Changing an antibody's interface with a BrnT-like toxin

The target is a BrnT-like toxin: MQNEPVVAPSAYKHGVDADDTLHAFSNPLFVHRDDEGFTMIVGPATDAHLIEVGYIVASDGTPVIIHSMRPARPKFMR

The starting binder is an antibody Fv: VH: EVQLVESGGGLVQPGRSLRLSCTASGFTFSKFYMDWVRQAPGKGLEWVAEIEDKRVGYHTEYAESVKGRFTISRDDSKSIVYLQMNSLRTEDTALYYCTRLLLNTLVLDLGNALDVWGKGTTVTVSS VL: DIQMTQSPSSVSASVGDRVTITCRASQSVYSSLNWYQQKPGKAPKLLIYKASSLHSGVPSRFSGSGSGTDFTLTISSLQPEDFASYFCQQSYRLPTTFGGGTKVEME

Predicted starting complex, target first:
Amino acid sequence: MQNEPVVAPSAYKHGVDADDTLHAFSNPLFVHRDDEGFTMIVGPATDAHLIEVGYIVASDGTPVIIHSMRPARPKFMR
Amino acid sequence: EVQLVESGGGLVQPGRSLRLSCTASGFTFSKFYMDWVRQAPGKGLEWVAEIEDKRVGYHTEYAESVKGRFTISRDDSKSIVYLQMNSLRTEDTALYYCTRLLLNTLVLDLGNALDVWGKGTTVTVSS
Amino acid sequence: DIQMTQSPSSVSASVGDRVTITCRASQSVYSSLNWYQQKPGKAPKLLIYKASSLHSGVPSRFSGSGSGTDFTLTISSLQPEDFASYFCQQSYRLPTTFGGGTKVEME
Repeated sequence: MQNEPVVAPSAYKHGVDADDTLHAFSNPLFVHRDDEGFTMIVGPATDAHLIEVGYIVASDGTPVIIHSMRPARPKFMR
Repeated sequence: EVQLVESGGGLVQPGRSLRLSCTASGFTFSKFYMDWVRQAPGKGLEWVAEIEDKRVGYHTEYAESVKGRFTISRDDSKSIVYLQMNSLRTEDTALYYCTRLLLNTLVLDLGNALDVWGKGTTVTVSS
Repeated sequence: DIQMTQSPSSVSASVGDRVTITCRASQSVYSSLNWYQQKPGKAPKLLIYKASSLHSGVPSRFSGSGSGTDFTLTISSLQPEDFASYFCQQSYRLPTTFGGGTKVEME
């Protein structure tokens, strides 16, 4: 990944700050990709609790995080 | 043409239930989050509930005033969003709007706005 | 929850007037602030999203400004079809919350 991720406005709605979102993004433990370019990851927040972070990739290769939620749901931990 | 059409409103006694439906057309319904917003007579707007899309596991959120009593759901194959309203109270009396959340696209600055609204369906809770 | 305080609650104005409506958030919502117009008996209509971006089909006489806690909707030259109620909405955090509204009415 060459470009720095962008935390979109939609990624703040569930109350997860950018620091925690970016920490989890950089430390994926589980990864789910669909066939349309969306990726859900589960990784640790800065306090080590697991959060889920969903992103798409823009045409210039920039990851755009559009979903971030604490705690991560079990369906994404497989 | 993008449209949202609500139905299922009516007059009911306190403690009873109603189910609202919202039929969507003119857009790829499964790619959008959907919300319910209500407006009591002569009052402002109050957000009620949101259901997210399949990518994020159909996550739901509720206003505290309705949590535990209302359930939002969706059927992507029919392009319908529902609001099941149980244990209705007089303060639930309002015009209920189905709304579409403007999702992030390749334009990164969209801000989670409600860009399409139905005409609403009226719910009156009165003894 | 983030409270939205909207002022004034009403404005009496004439066609051609410049009308300014303000919205204040109880904590920073950054630029996640939207404006809606609602005419009597009609559903709300999105005017402005992300504080200052015009929604498709909205006339350029509408503009939005602000960030953080203080936001402004401006109608540069009021037209007859602009007599309506206007609502701000923060979309930064759930529960998303609306201002109490501003009714713009004919003098």

Heavy and light chain residues carry the prefixes H: and L:, and target residues carry none. Numbering is sequential along each chain. Every structure and binding effect described here is computed, and none is measured.

The site has a polar side, where K13, H14 and D17 meet H:E50, H:E52 and L:R93, respectively. A more hydrophobic side presents F38, M40 and I66 to the heavy chain. Each design modifies the baseline, the best binder so far, which is initially the starting Fv.

The first design changes V to D at position H:56 and G to F at position H:111. Its predicted interface is far worse than the baseline's. In CDR-H2, H:V56 rests against M40 and H67 and makes a backbone hydrogen bond to R73, while H:G111 in CDR-H3 has no lasting contact. The variant cannot be placed reliably. Burying a charge beside M40 may be costly, but the new ring could also be responsible.

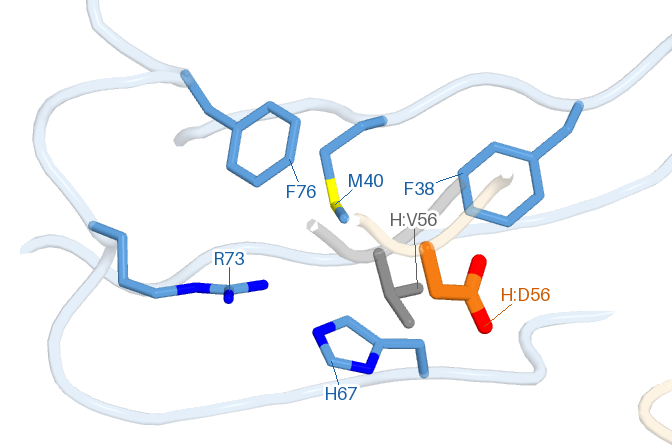
V to D at H:56, overlaid on the earlier pose near M40, H67 and R73, with the old side chain gray, the new one orange and target residues blue. Each close-up shows one of several predicted models, with close polar atoms joined by dashes; the text follows the consensus of the predictions, so the two can differ.

The next design changes V to L at position H:56, N to W at H:104, V to P at H:107 and S to I at L:32. The predicted effect is an increase in binding. H:L56 trades M40 for F38, and H:W104 in CDR-H3 reaches beyond I66 to I56 and V64. In CDR-L1, L:I32 settles against P9, which serine only grazes. Neither residue at H:107 holds a contact. Broader hydrophobic coverage plausibly helps, though no single change can be credited. All four enter the baseline.

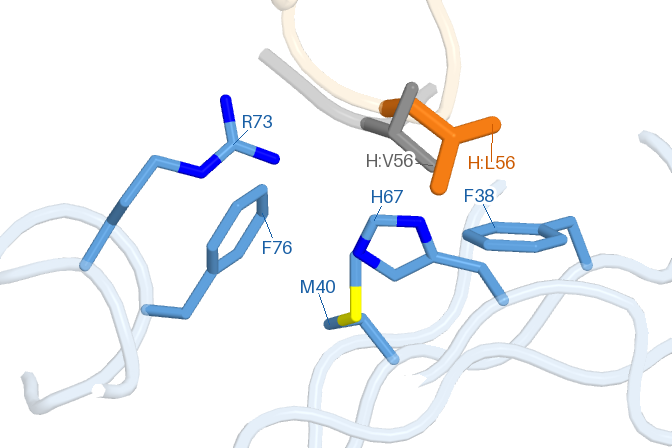
V to L at H:56, near F38, M40, H67 and R73.

Now consider G to N at position H:111. Predicted affinity is essentially unchanged. Both residues merely brush P9, so the added amide seems to find no partner. Glycine stays.

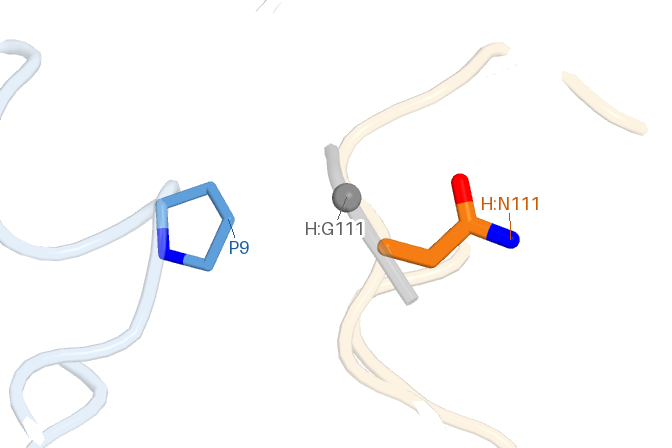
G to N at H:111, beside P9.

With L to T at position H:56, modelled binding is about level with the baseline. Threonine touches M40 instead of F38, as valine does, and keeps H67 and the backbone bond to R73. Either packing arrangement appears adequate, and leucine stays.

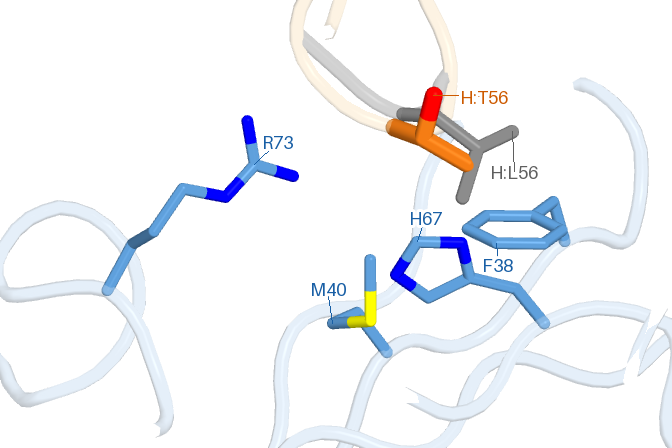
L to T at H:56, near F38, M40, H67 and R73.

Another design changes R to Y at position H:55, G to Q at H:57, L to Y at H:110 and L to Q at L:94. Predicted binding goes down. In CDR-H2, H:Y55 keeps F38, adds D34 and hydrogen bonds to E36, while H:Q57 lies against K75 and F76. L:Q94 preserves the contacts with K13, which gains a salt bridge from H:E52. However, H:110 loses its faint touch on P9, and framework residue H:E61 loses its hydrogen bond to H14. The contacts do not clearly explain the decline, and the changes are dropped.

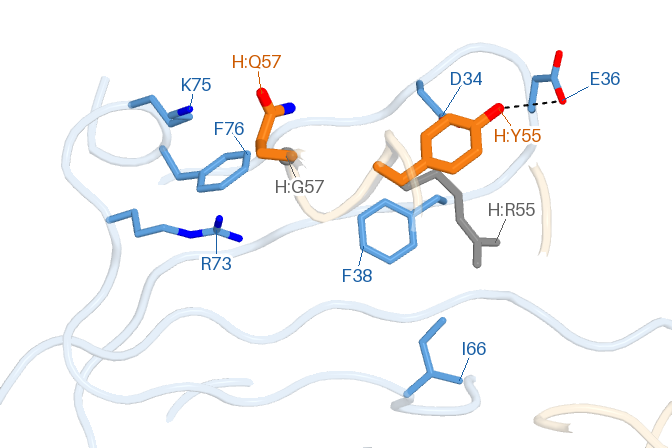
R to Y at H:55 and G to Q at H:57, near E36, F38, K75 and F76.

Under R to Y at position L:93, binding is predicted to be severely impaired. This CDR-L3 arginine forms a salt bridge with D17, hydrogen bonds to the backbone of Y12 and lies against G15. Tyrosine, which is uncharged, keeps only G15. Because the change comes alone, it is good evidence that these polar contacts matter. Arginine stays.

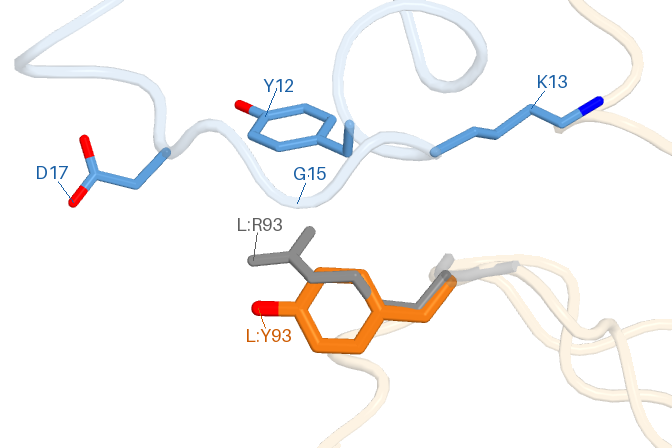
R to Y at L:93, near Y12, G15 and D17.

For L to I at position H:56, the predicted interface is about as good as the baseline's. Isoleucine keeps the contacts with F38, H67 and R73, as suits a side chain of similar size and chemistry. Elsewhere, H:N112 gains a hydrogen bond to the backbone of S10 and H:W104 loses I66. The baseline stands.

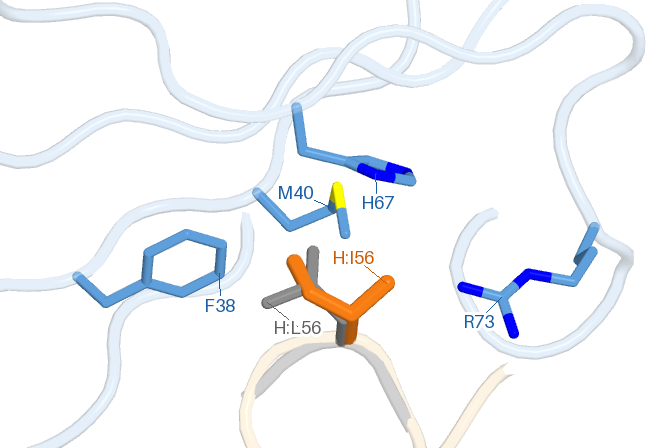
L to I at H:56, near F38, H67 and R73.

Next comes G to A at position H:57. The computed effect is an increase in binding. Glycine only skims R73 and K75, whereas alanine sits against K75. Its methyl group may fill a small gap beside the lysine or stiffen the loop. H:A57 joins the baseline.

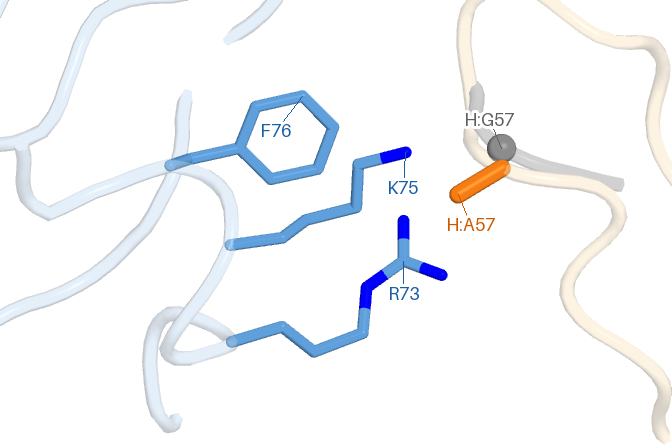
G to A at H:57, near R73, K75 and F76.

The following design changes E to G at position H:50, L to Y at H:56, Y to D at L:92 and R to P at L:93. Expected affinity is greatly reduced. The original residues engage K13, H67, Y12 and D17, respectively, and no dependable bound arrangement emerges without them. Removing the charged partners of both K13 and D17 is a plausible cause. Nothing is kept.

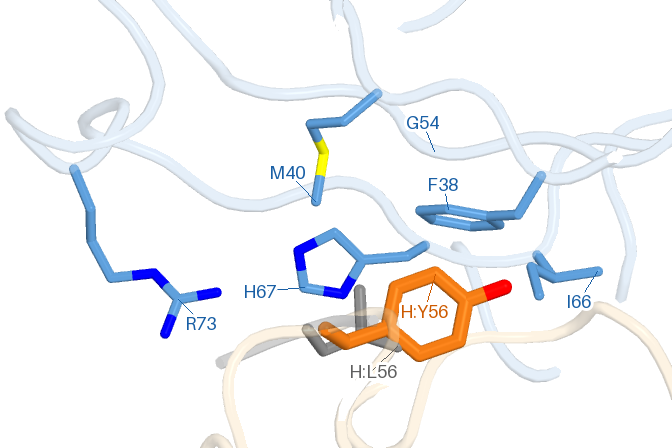
L to Y at H:56, overlaid on the earlier pose near F38, M40, H67 and R73.

With L to E at position H:106 and N to I at H:112, predicted binding is up on the baseline. H:E106 grazes A58 and S59, where leucine has no stable contact. H:I112 covers P9 and S10 as asparagine does, but its nonpolar surface may suit the proline ring better. Elsewhere, H:Y33 meets K13, H:E52 forms a salt bridge with it, and H:T105 meets I56, so the benefit may be partly indirect. Both CDR-H3 changes are carried forward.

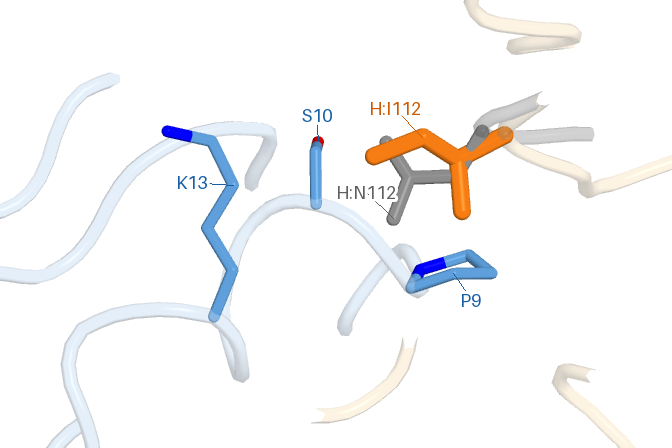
N to I at H:112, near P9, S10 and K13.

Now take E to A at position H:50, E to F at H:106, L to Y at H:110 and I to W at H:112. Modelled binding falls steeply. H:Y110 adds V64 to its contacts with A8 and P9, and H:W112 reaches K13. But H:A50 cannot form the salt bridge to K13, H:F106 finds no partner, and H:Y33, H:L103 and H:T105 lose their packing. The larger rings apparently cannot offset these losses and may cause some. The baseline stands.

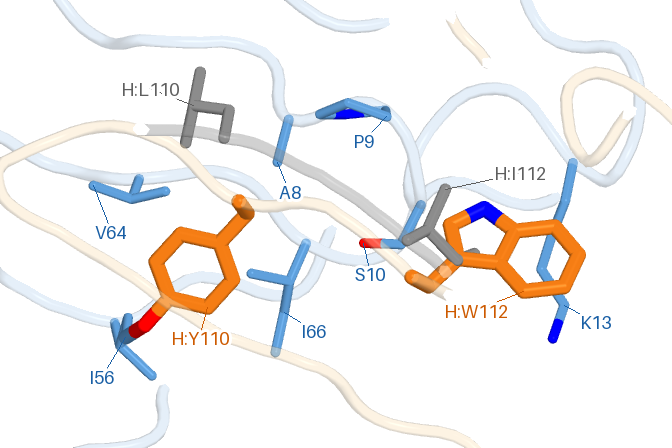
L to Y at H:110 and I to W at H:112, near A8, P9, S10, K13 and V64.

Another design changes E to D at position H:52, I to F at L:32, Y to V at L:92 and L to F at L:94. Predicted binding is roughly preserved. The shorter H:D52 loses K13 and H14, and L:R93 loses its bond to Y12. Meanwhile, L:F32 still covers P9, L:V92 keeps Y12 and adds a backbone hydrogen bond with K13, and L:F94 extends from K13 to H14. Gains and losses may cancel, and the changes are not adopted.

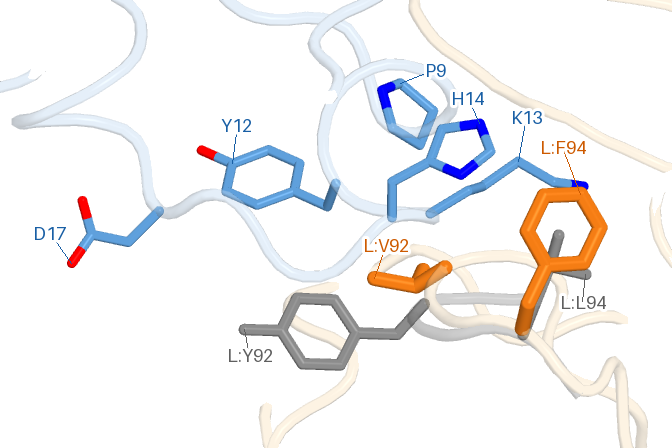
L to F at L:94 and Y to V at L:92, near Y12, K13 and H14.

For K to S at position H:31, the computed interface is about equal to the baseline's. This CDR-H1 position gives up a salt bridge to E36 and gains nothing. The pair may be worth little because water competes for both charges. Lysine stays.

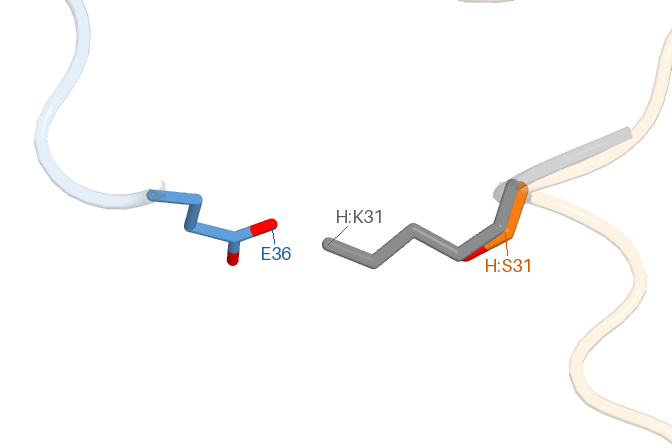
K to S at H:31, beside E36.

The next design changes E to Y at position H:52 and I to S at H:112. The predicted effect is a large decrease in binding. The antibody sits differently: H:Y52 leaves K13 and H14 for A58 and S59, and H:S112 leaves P9 and S10 for S59. Both form hydrogen bonds there, which seem a poor substitute for the original fit. Neither change is kept.

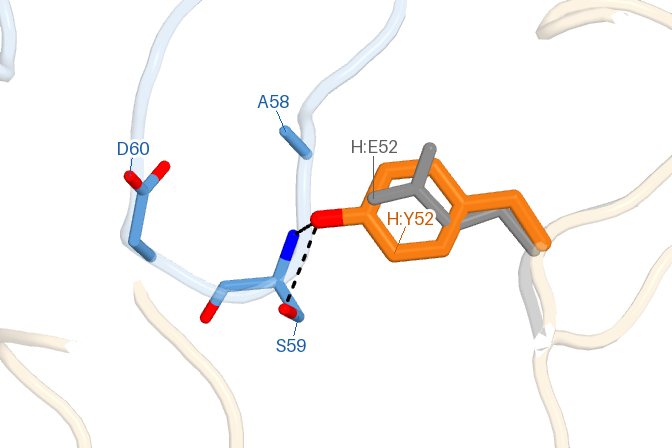
E to Y at H:52, with the earlier binder overlaid on the new pose near A58, S59 and D60.

Consider K to D at position H:31, R to L at H:55, L to Y at H:56 and L to H at L:94. Predicted affinity is sharply reduced. In the baseline these positions meet E36, F38, H67 and K13, respectively, but the variant's placement is too uncertain to assign contacts. Aspartate may repel E36, or tyrosine may crowd the space beside H67. The baseline stands.

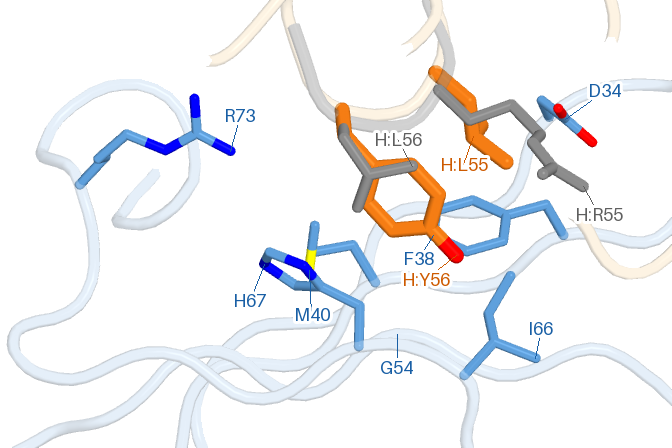
L to Y at H:56 and R to L at H:55, overlaid on the earlier pose near F38, M40 and H67.

With L to V at position H:103 and L to F at H:110, expected binding is down against the baseline. H:V103 still touches S10, and H:F110 keeps A8 and P9 while adding V6 and V64. These contacts do not account for the drop. Both leucines stay.

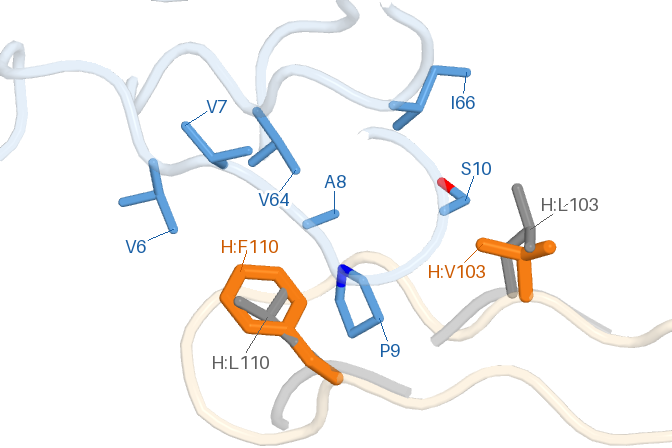
L to F at H:110 and L to V at H:103, near V6, A8, P9, S10 and V64.

The best design overall carries H:L56, H:A57, H:W104, H:E106, H:P107, H:I112 and L:I32. It is predicted to bind far better than the starting Fv, with a confidently modelled interface. In this complex H:P107 rests on A58, T62 and V64, while H:W104 is no longer among the steady contacts.

Its sequence is: VH: EVQLVESGGGLVQPGRSLRLSCTASGFTFSKFYMDWVRQAPGKGLEWVAEIEDKRLAYHTEYAESVKGRFTISRDDSKSIVYLQMNSLRTEDTALYYCTRLLLWTEPLDLGIALDVWGKGTTVTVSS VL: DIQMTQSPSSVSASVGDRVTITCRASQSVYSILNWYQQKPGKAPKLLIYKASSLHSGVPSRFSGSGSGTDFTLTISSLQPEDFASYFCQQSYRLPTTFGGGTKVEME

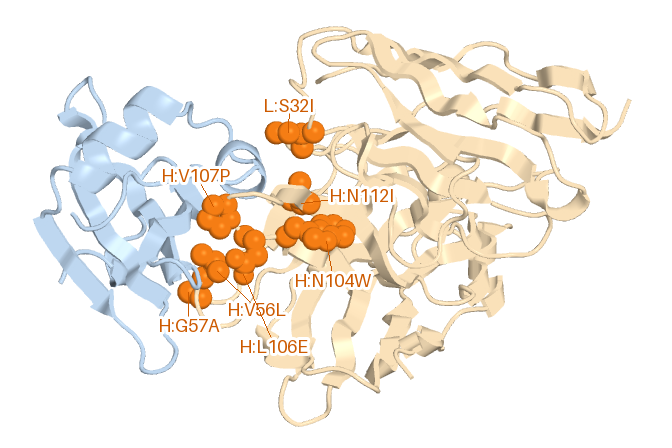
The whole final complex, with the target pale blue, the binder pale orange and side chains that differ from the start as orange spheres.

Against this target, the predictions favor charged anchors surrounded by modest nonpolar side chains. The clearest anchor is arginine at L:93, facing D17. Glutamate at H:50, facing K13, also looks worth keeping, although it is only replaced alongside other changes. Glutamate at H:52 serves K13 and H14, with aspartate tolerated in one combination, whereas the H:31 salt bridge appears dispensable.

Around these anchors, the predictions favor alanine at H:57 against K75, and leucine, isoleucine or threonine at H:56 against H67. Aliphatic residues at H:110, H:112 and L:32 cover P9 in the best design. Aspartate or tyrosine at H:56 and aromatic rings at H:110 occur only in combinations predicted to bind worse, so they are best avoided, even where they add contacts.